# Substitutions in a nanobody against an FCD domain-containing protein

The target is an FCD domain-containing protein from Hyphomicrobiales.

Target sequence: MQLRHLREAERHVAEGERHIADQEERIAVMDRAGHETQLALELLATYQTALASHIAHRDLIIYEISRRS

Starting nanobody, numbered sequentially along the chain: QVQLQESGGGLVQPGGSLRLSCAASGRTFSTYNMGWFRQAPGKGREFVASISWIGGSTDYTDSVKGRFTISRDNAKNTMYLQMNNLKPEDTATYYCARLIHIGPRSGPYEVLHWGQGTQVTVSS

Predicted complex (target, then binder):
Amino acid sequence: MQLRHLREAERHVAEGERHIADQEERIAVMDRAGHETQLALELLATYQTALASHIAHRDLIIYEISRRS
Amino acid sequence: QVQLQESGGGLVQPGGSLRLSCAASGRTFSTYNMGWFRQAPGKGREFVASISWIGGSTDYTDSVKGRFTISRDNAKNTMYLQMNNLKPEDTATYYCARLIHIGPRSGPYEVLHWGQGTQVTVSS
């Protein structure tokens, strides 16, 4: 149960990292083309906030596992 | 719209110390990758140090390792550069910058936003 939850949390972290990388690339392309990037940067901040939450959740699971050993 | 403002520059003798600050406007400073660059007279702008938005991972150009320390305080929307054992070759205009990765998550940075610059002069 704890190991299954850890693997799921790690998947959420990896998904969050992919979303950020894709959005950063989109922003770079938009910026080089002279397009406005404000809304794209706001979405990036949303993805970053979600990733921070996923990391905090994964880290809590790791802490609880280590505490029981 | 993000604005970046450096402060803390000045005149200092070789071996001295300075602490630069970069105040950022904006609601989401805690999500910015940040860095310091410098430009000496007659030269191009060069990378000095960076700090990631998550985990606080840092990187430095070789010539400043062990002497300069980048840090951030997200509660104050501020990034810092502590510069110790300053040398005449550190003389430059120092710029803070907001950075973004290009390509894969460990790809190189590009600068999205530049600060105004603050002068650091190291002279006997």
């Amino acid at each position: 149960m704890q190991l299954r939850h850890l693997r799921e949390a790690e998947r959420h972290v990896a998904e969050g990292e992919r979303h950020i990388a894709d959005q950063e690339e989109r922003i770079a392309v938009m910026d080089r083309a002279g397009h406005e990037t404000q809304l794209a940067l706001e979405l990036l901040a949303t993805y970053q906030t979600a990733l921070a939450s996923h990391i905090a959740h994964r880290d809590l699971i790791i802490y609880e596992i280590s505490r029981r050993s | 719209q993000v604005q970046l403002q450096e402060s803390g520059g000045g005149l200092v003798q070789p071996g001295g110390s300075l602490r630069l600050s970069c105040a950022a406007s904006g609601r989401t400073f805690s999500t910015y990758n940040m860095g310091w660059f410098r430009q000496a007279p007659g030269k191009g702008r060069e990378f000095v140090a960076s700090i990631s938005w998550i985990g606080g991972s840092t990187d430095y150009t070789d010539s400043v390792k062990g002497r300069f320390t980048i840090s951030r305080d997200n509660a104050k929307n501020t990034m810092y550069l502590q510069m110790n054992n300053l040398k005449p070759e550190d003389t430059a205009t120092y710029y803070c910058a907001r950075l973004i990765h290009i390509g894969p998550r460990s790809g190189p940075y590009e600068v999205l936003h530049w600060g105004q610059g603050t002068q650091v002069t190291v002279s006997s």

All structures and binding effects described here are inferred by computation rather than observed.

## H101R

If we make H101R, do we lose predicted affinity? No, it stays about the same. In the binder's CDR3, His101 only grazes the target's Glu24, and arginine does likewise, forming no salt bridge despite its charge. Elsewhere, the binder's Ile54 loses contact with the target's Ala52. The starting design remains the template for further substitutions.

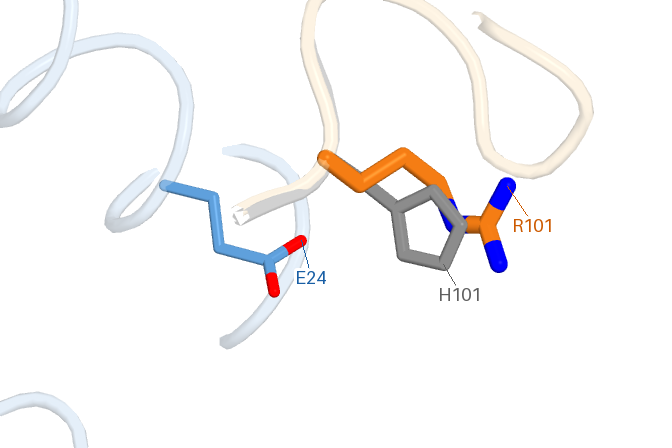
H101R near Glu24, with the old side chain in gray, the new one in orange and the target's residues in blue. These views use one predicted model apiece and draw its polar contacts as dashes; the text follows the consensus of the predictions, so the two can differ.

## L112M

How does L112M alter the way the binder recognises the target? Predicted recognition worsens sharply. Leu112 in CDR3 rests against the target's Leu41, whereas the methionine variant cannot be placed reliably. Both side chains are hydrophobic, so leucine's branched, less flexible shape may be what matters. Leu112 stays.

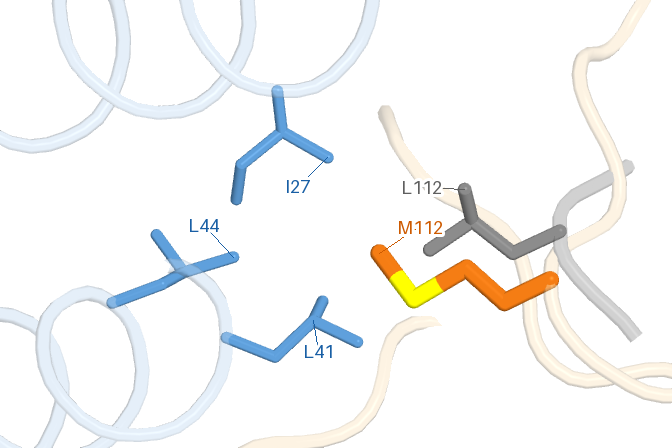
L112M beside the target's Ile27, Leu41 and Leu44.

## W53F

Is it correct to say that the W53F variant outperforms the template? No, it is predicted to bind far worse. Trp53 in CDR2 lies against the target's Gln48 and Leu51, and with phenylalanine no dependable binding arrangement emerges. A single ring probably covers too little of this surface, and tryptophan is retained.

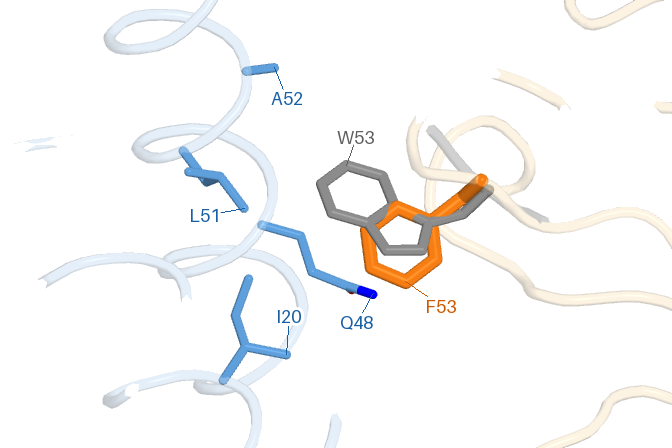
W53F laid onto the template's pose, with the target's Ile20, Gln48, Leu51 and Ala52.

## I100L

Does I100L weaken or strengthen the binder's grip? It strengthens the predicted grip. Ile100 in CDR3 contacts the target's Glu24 and Ile27; leucine keeps both and adds Ala28. Moving the branch one carbon farther from the backbone seems to let the same nonpolar bulk fit this helix better. This variant becomes the template.

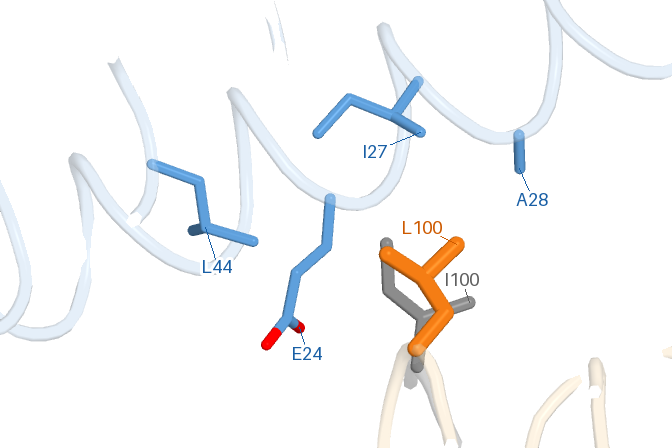
I100L among the target's Glu24, Ile27, Ala28 and Leu44.

## I54L

Does I54L leave binding intact? Yes, predicted binding is essentially untouched. Ile54 in CDR2 sits against the target's Ile55, which leucine only brushes. The looser contact has little apparent cost, suggesting some tolerance of shape here. The template keeps isoleucine.

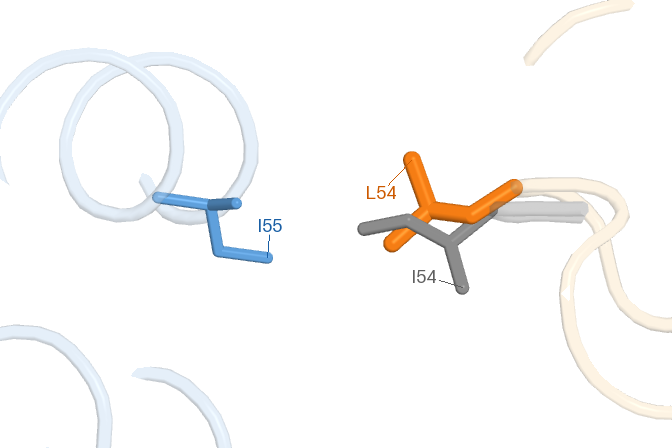
I54L next to the target's Ile55.

## L112G

Is binding diminished in the L112G variant? Yes, greatly, according to the prediction. Glycine removes the side chain that meets the target's Leu41, and the binder's placement becomes uncertain. Lost hydrophobic contact and a more flexible backbone could both contribute. The substitution is dropped.

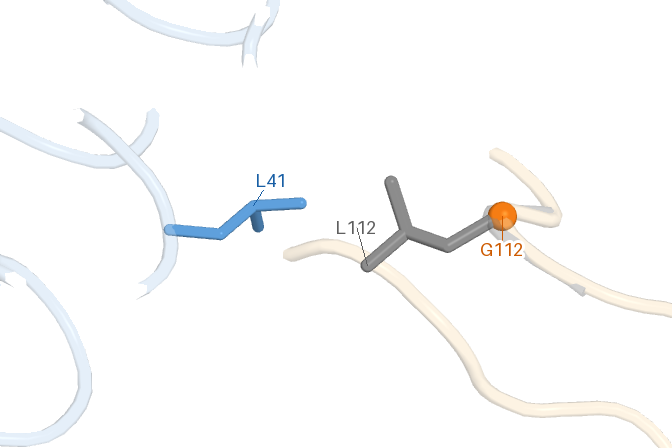
L112G laid onto the template's pose, near the target's Leu41.

## R105E

If we make R105E, do we lose affinity? Yes, predicted affinity falls. Arg105 in CDR3 forms a salt bridge with the target's Glu24 in the template, having paired with Glu17 in the starting design. Glutamate finds no lasting partner, and the binder docks differently. A negative charge is plausibly unwelcome near these acidic residues, so arginine stays.

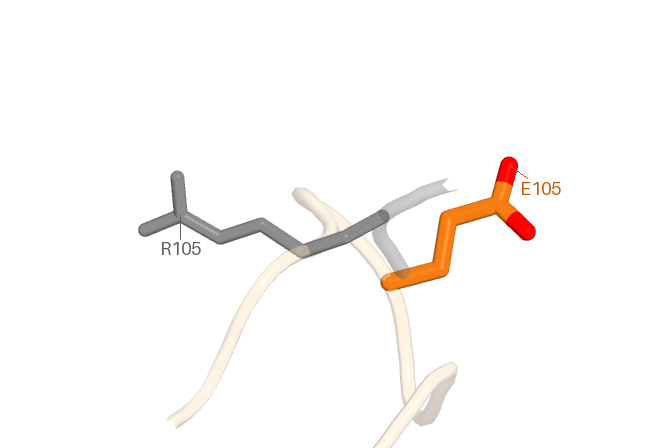
R105E with the old binder laid onto the new pose and no target residue close enough to be drawn.

## N33A

How does N33A alter recognition of the target? Modelled recognition becomes much worse. Asn33 in CDR1 makes only a glancing contact with the target's Glu24, yet the alanine variant has no trustworthy docking. So small a contact does not explain the loss; asparagine may help shape the binding loops. It is kept.

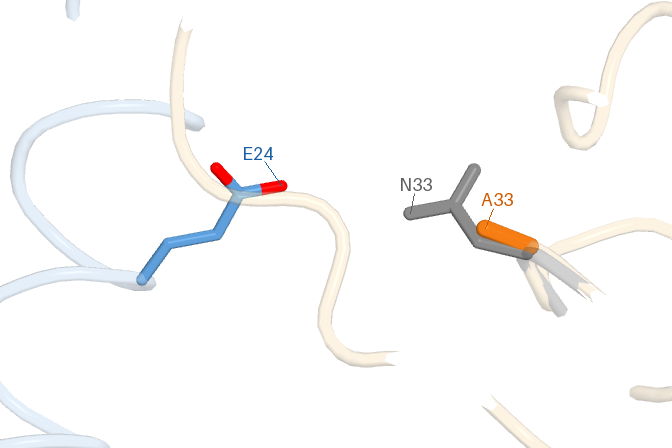
N33A laid onto the template's pose, near the target's Glu24.

## L112F

Does the L112F variant outperform the template? No, it is predicted to underperform. Phenylalanine preserves leucine's contact with the target's Leu41 and also reaches Ile27. Meanwhile, the binder's Thr28 gains contact with the target's Ala45, but its Leu100 loses Ala28. The larger ring may shift the neighbouring fit, a reminder that added contacts need not help. The template is unchanged.

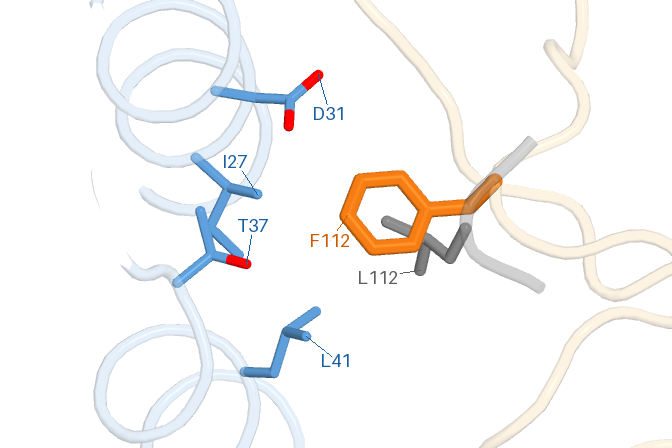
L112F with the target's Ile27, Asp31, Thr37 and Leu41.

## W53Y

Does W53Y weaken or strengthen the hold on the target? It greatly weakens the computed hold. Where tryptophan covers the target's Gln48 and Leu51, tyrosine leaves the complex without a clear arrangement. With phenylalanine faring similarly, the site appears to need the broad double ring, for which an added hydroxyl is no replacement. Trp53 remains.

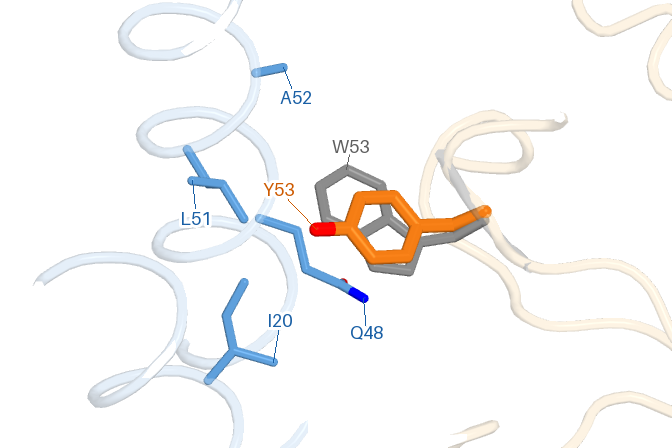
W53Y laid onto the template's pose, beside the target's Ile20, Gln48, Leu51 and Ala52.

## L100G

Does L100G leave binding intact? No, it severely impairs predicted binding. Glycine has no side chain to take over leucine's contacts with the target's Glu24, Ile27 and Ala28, and no reliable complex results. Stripping away nonpolar surface while loosening CDR3 is a likely cause. Leu100 is retained.

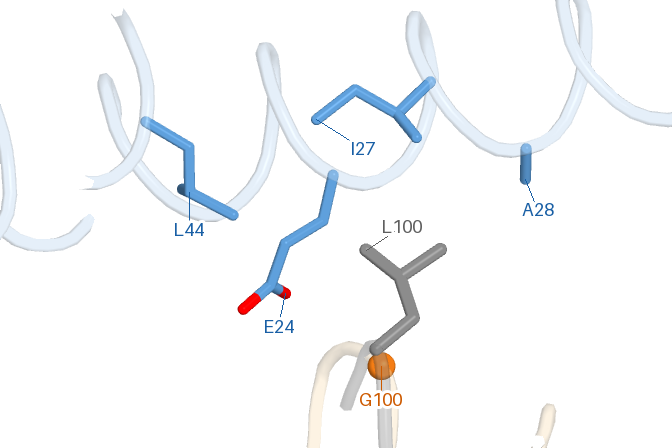
L100G laid onto the template's pose, with the target's Glu24, Ile27, Ala28 and Leu44.

## T31L

Is binding diminished in the T31L variant? No, it is predicted to be enhanced. At this CDR1 position, threonine and leucine both contact the target's Ala45 and Gln48, and both keep a backbone hydrogen bond to Gln48. Unchanged partners leave the gain unexplained, though leucine may bury more nonpolar surface. T31L joins I100L in the template.

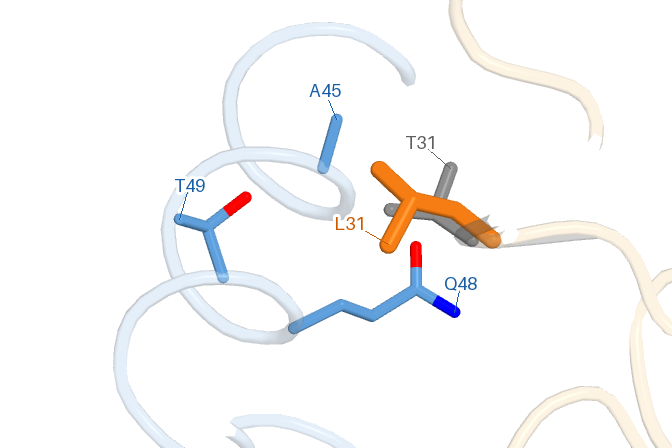
T31L against the target's Ala45, Gln48 and Thr49.

## L112Q

If we make L112Q, do we lose affinity? Yes, the predicted loss is large. Leu112 only skims the target's Leu41 in this template, yet with glutamine the binder cannot be positioned with any certainty. A polar amide probably suits this hydrophobic neighbour poorly, and leucine may also support its own loop. Glutamine is not adopted.

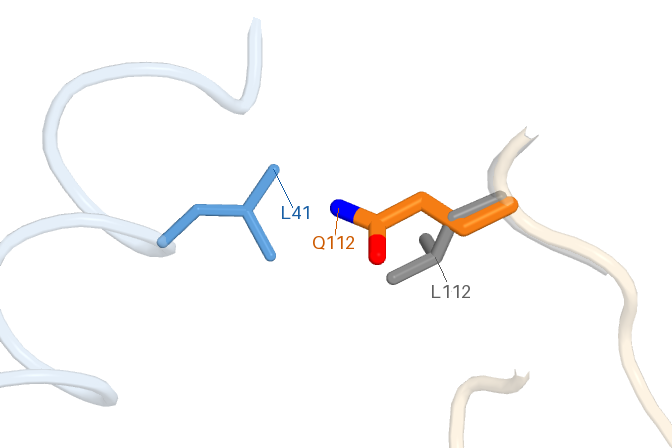
L112Q laid onto the template's pose, by the target's Leu41.

## H101R

How does H101R alter recognition now that the template carries Leu31 and Leu100? Predicted recognition improves. Histidine hardly reaches the target's Glu24, whereas arginine lies along it and forms a salt bridge with Glu25. The same substitution was neutral in the starting design, so the intervening changes may have positioned the long, positive side chain to reach its partner. Arg101 enters the template.

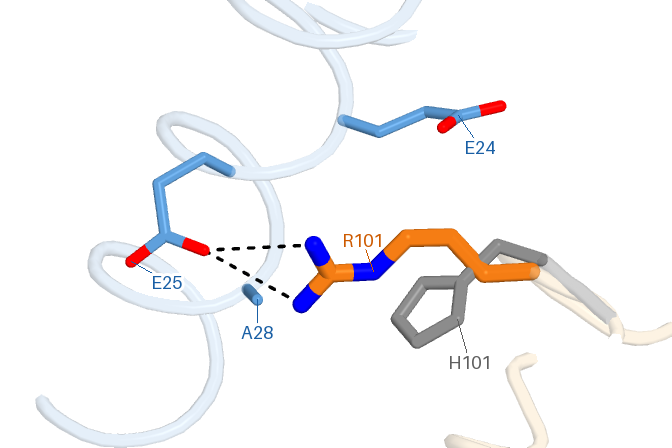
H101R beside the target's Glu24, Glu25 and Ala28.

## R98K

Is it correct to say that the R98K variant outperforms the template? No, its predicted binding is far poorer. Arg98, at the base of CDR3, has only slight contact with the target's Leu41, but lysine yields no convincing complex despite keeping the charge. That contact hardly accounts for the result; arginine's branched, hydrogen-bonding tip may brace the loop. Arg98 stays.

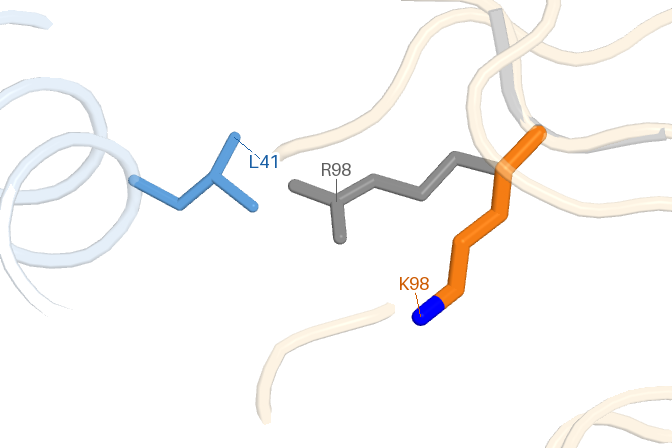
R98K laid onto the template's pose, near the target's Leu41.

## L112A

Does L112A weaken or strengthen the grip? It weakens the modelled grip considerably. Leucine leans on the target's Leu41, while alanine makes no steady contact, and the binder's Ile54 also loses the target's Leu51. Given the other substitutions here, leucine's size, branching and hydrophobicity all seem to count. It remains in place.

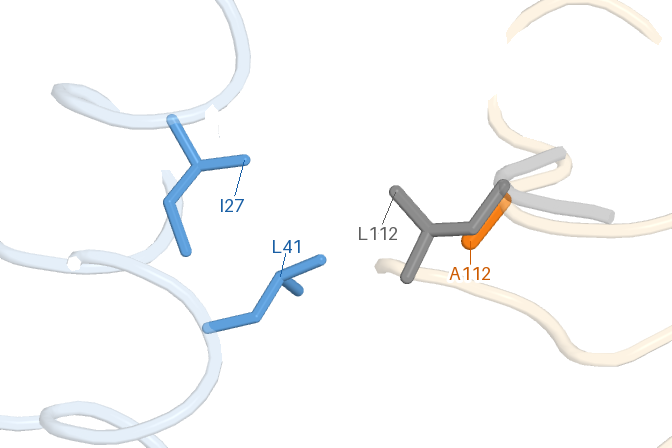
L112A with the target's Ile27 and Leu41.

## L100P

Does L100P leave binding intact? Yes, predicted binding is about the same, although the binder adopts a different pose. Leucine contacts the target's Glu24, Ile27 and Ala28, whereas proline meets Gln48 and Thr49. The tie therefore reflects another way of docking and does not show that proline can fill leucine's site. The template keeps Leu100.

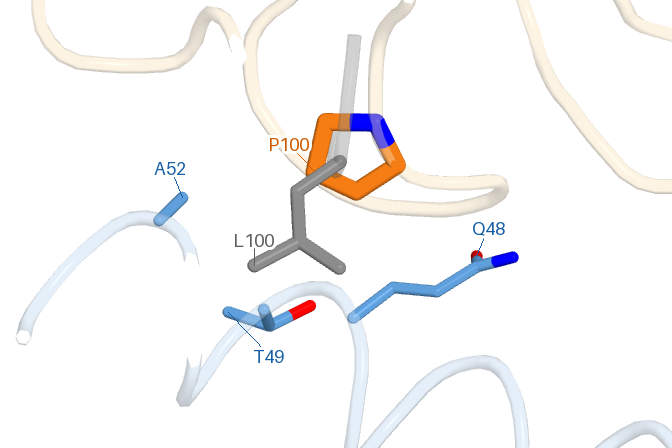
L100P with the old binder laid onto the new pose, near the target's Gln48, Thr49 and Ala52.

## L31E

Is binding diminished in the L31E variant? Yes, it is predicted to drop steeply. Leu31 contacts the target's Ala45 and Gln48, with its backbone hydrogen-bonded to Gln48; the glutamate variant has no well-defined docking. Since uncharged threonine and leucine are both accommodated, the cost may come from burying a charge with no partner. Leucine is kept.

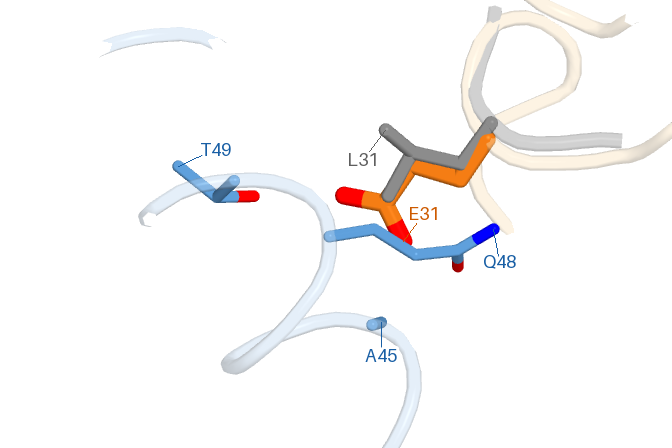
L31E laid onto the template's pose, with the target's Ala45, Gln48 and Thr49.

## The resulting design and the target's preferences

The best design carries T31L + I100L + H101R. It is predicted to bind far better than the starting nanobody, with moderate confidence in the modelled interface.

Final sequence: QVQLQESGGGLVQPGGSLRLSCAASGRTFSLYNMGWFRQAPGKGREFVASISWIGGSTDYTDSVKGRFTISRDNAKNTMYLQMNNLKPEDTATYYCARLLRIGPRSGPYEVLHWGQGTQVTVSS

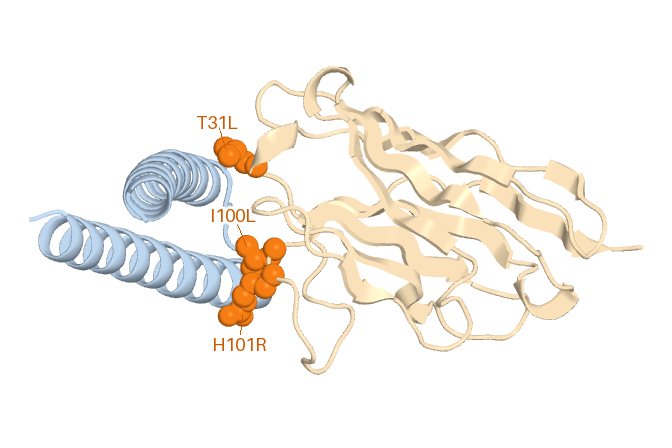
The whole final complex, with the target in pale blue, the binder in pale orange and the side chains that differ from the start as orange spheres.

The predictions favor well-fitted nonpolar side chains against two helical stretches of the target. Along one, the binder's Leu112 meets Leu41, its Leu31 covers Ala45 and Gln48 with a backbone hydrogen bond to the latter, and its Trp53 spans Gln48 and Leu51. The binder's Ile54 contacts Leu51 and Ile55, and leucine does about as well at that position when tested. Along the other stretch, the binder's Leu100 fits against Glu24, Ile27 and Ala28.

The predictions also favor positive charge toward the target's glutamates. The binder's Arg101 pairs with Glu25, a benefit seen only with the two new leucines present, and arginine is preferred to glutamate at binder position 105.

In the binder, the predictions argue against glutamate at position 31, a single aromatic ring at 53, glycine at 100 and every replacement tried for Leu112. They also favor keeping Asn33 and Arg98, which appear to matter much more than their faint contacts with the target suggest.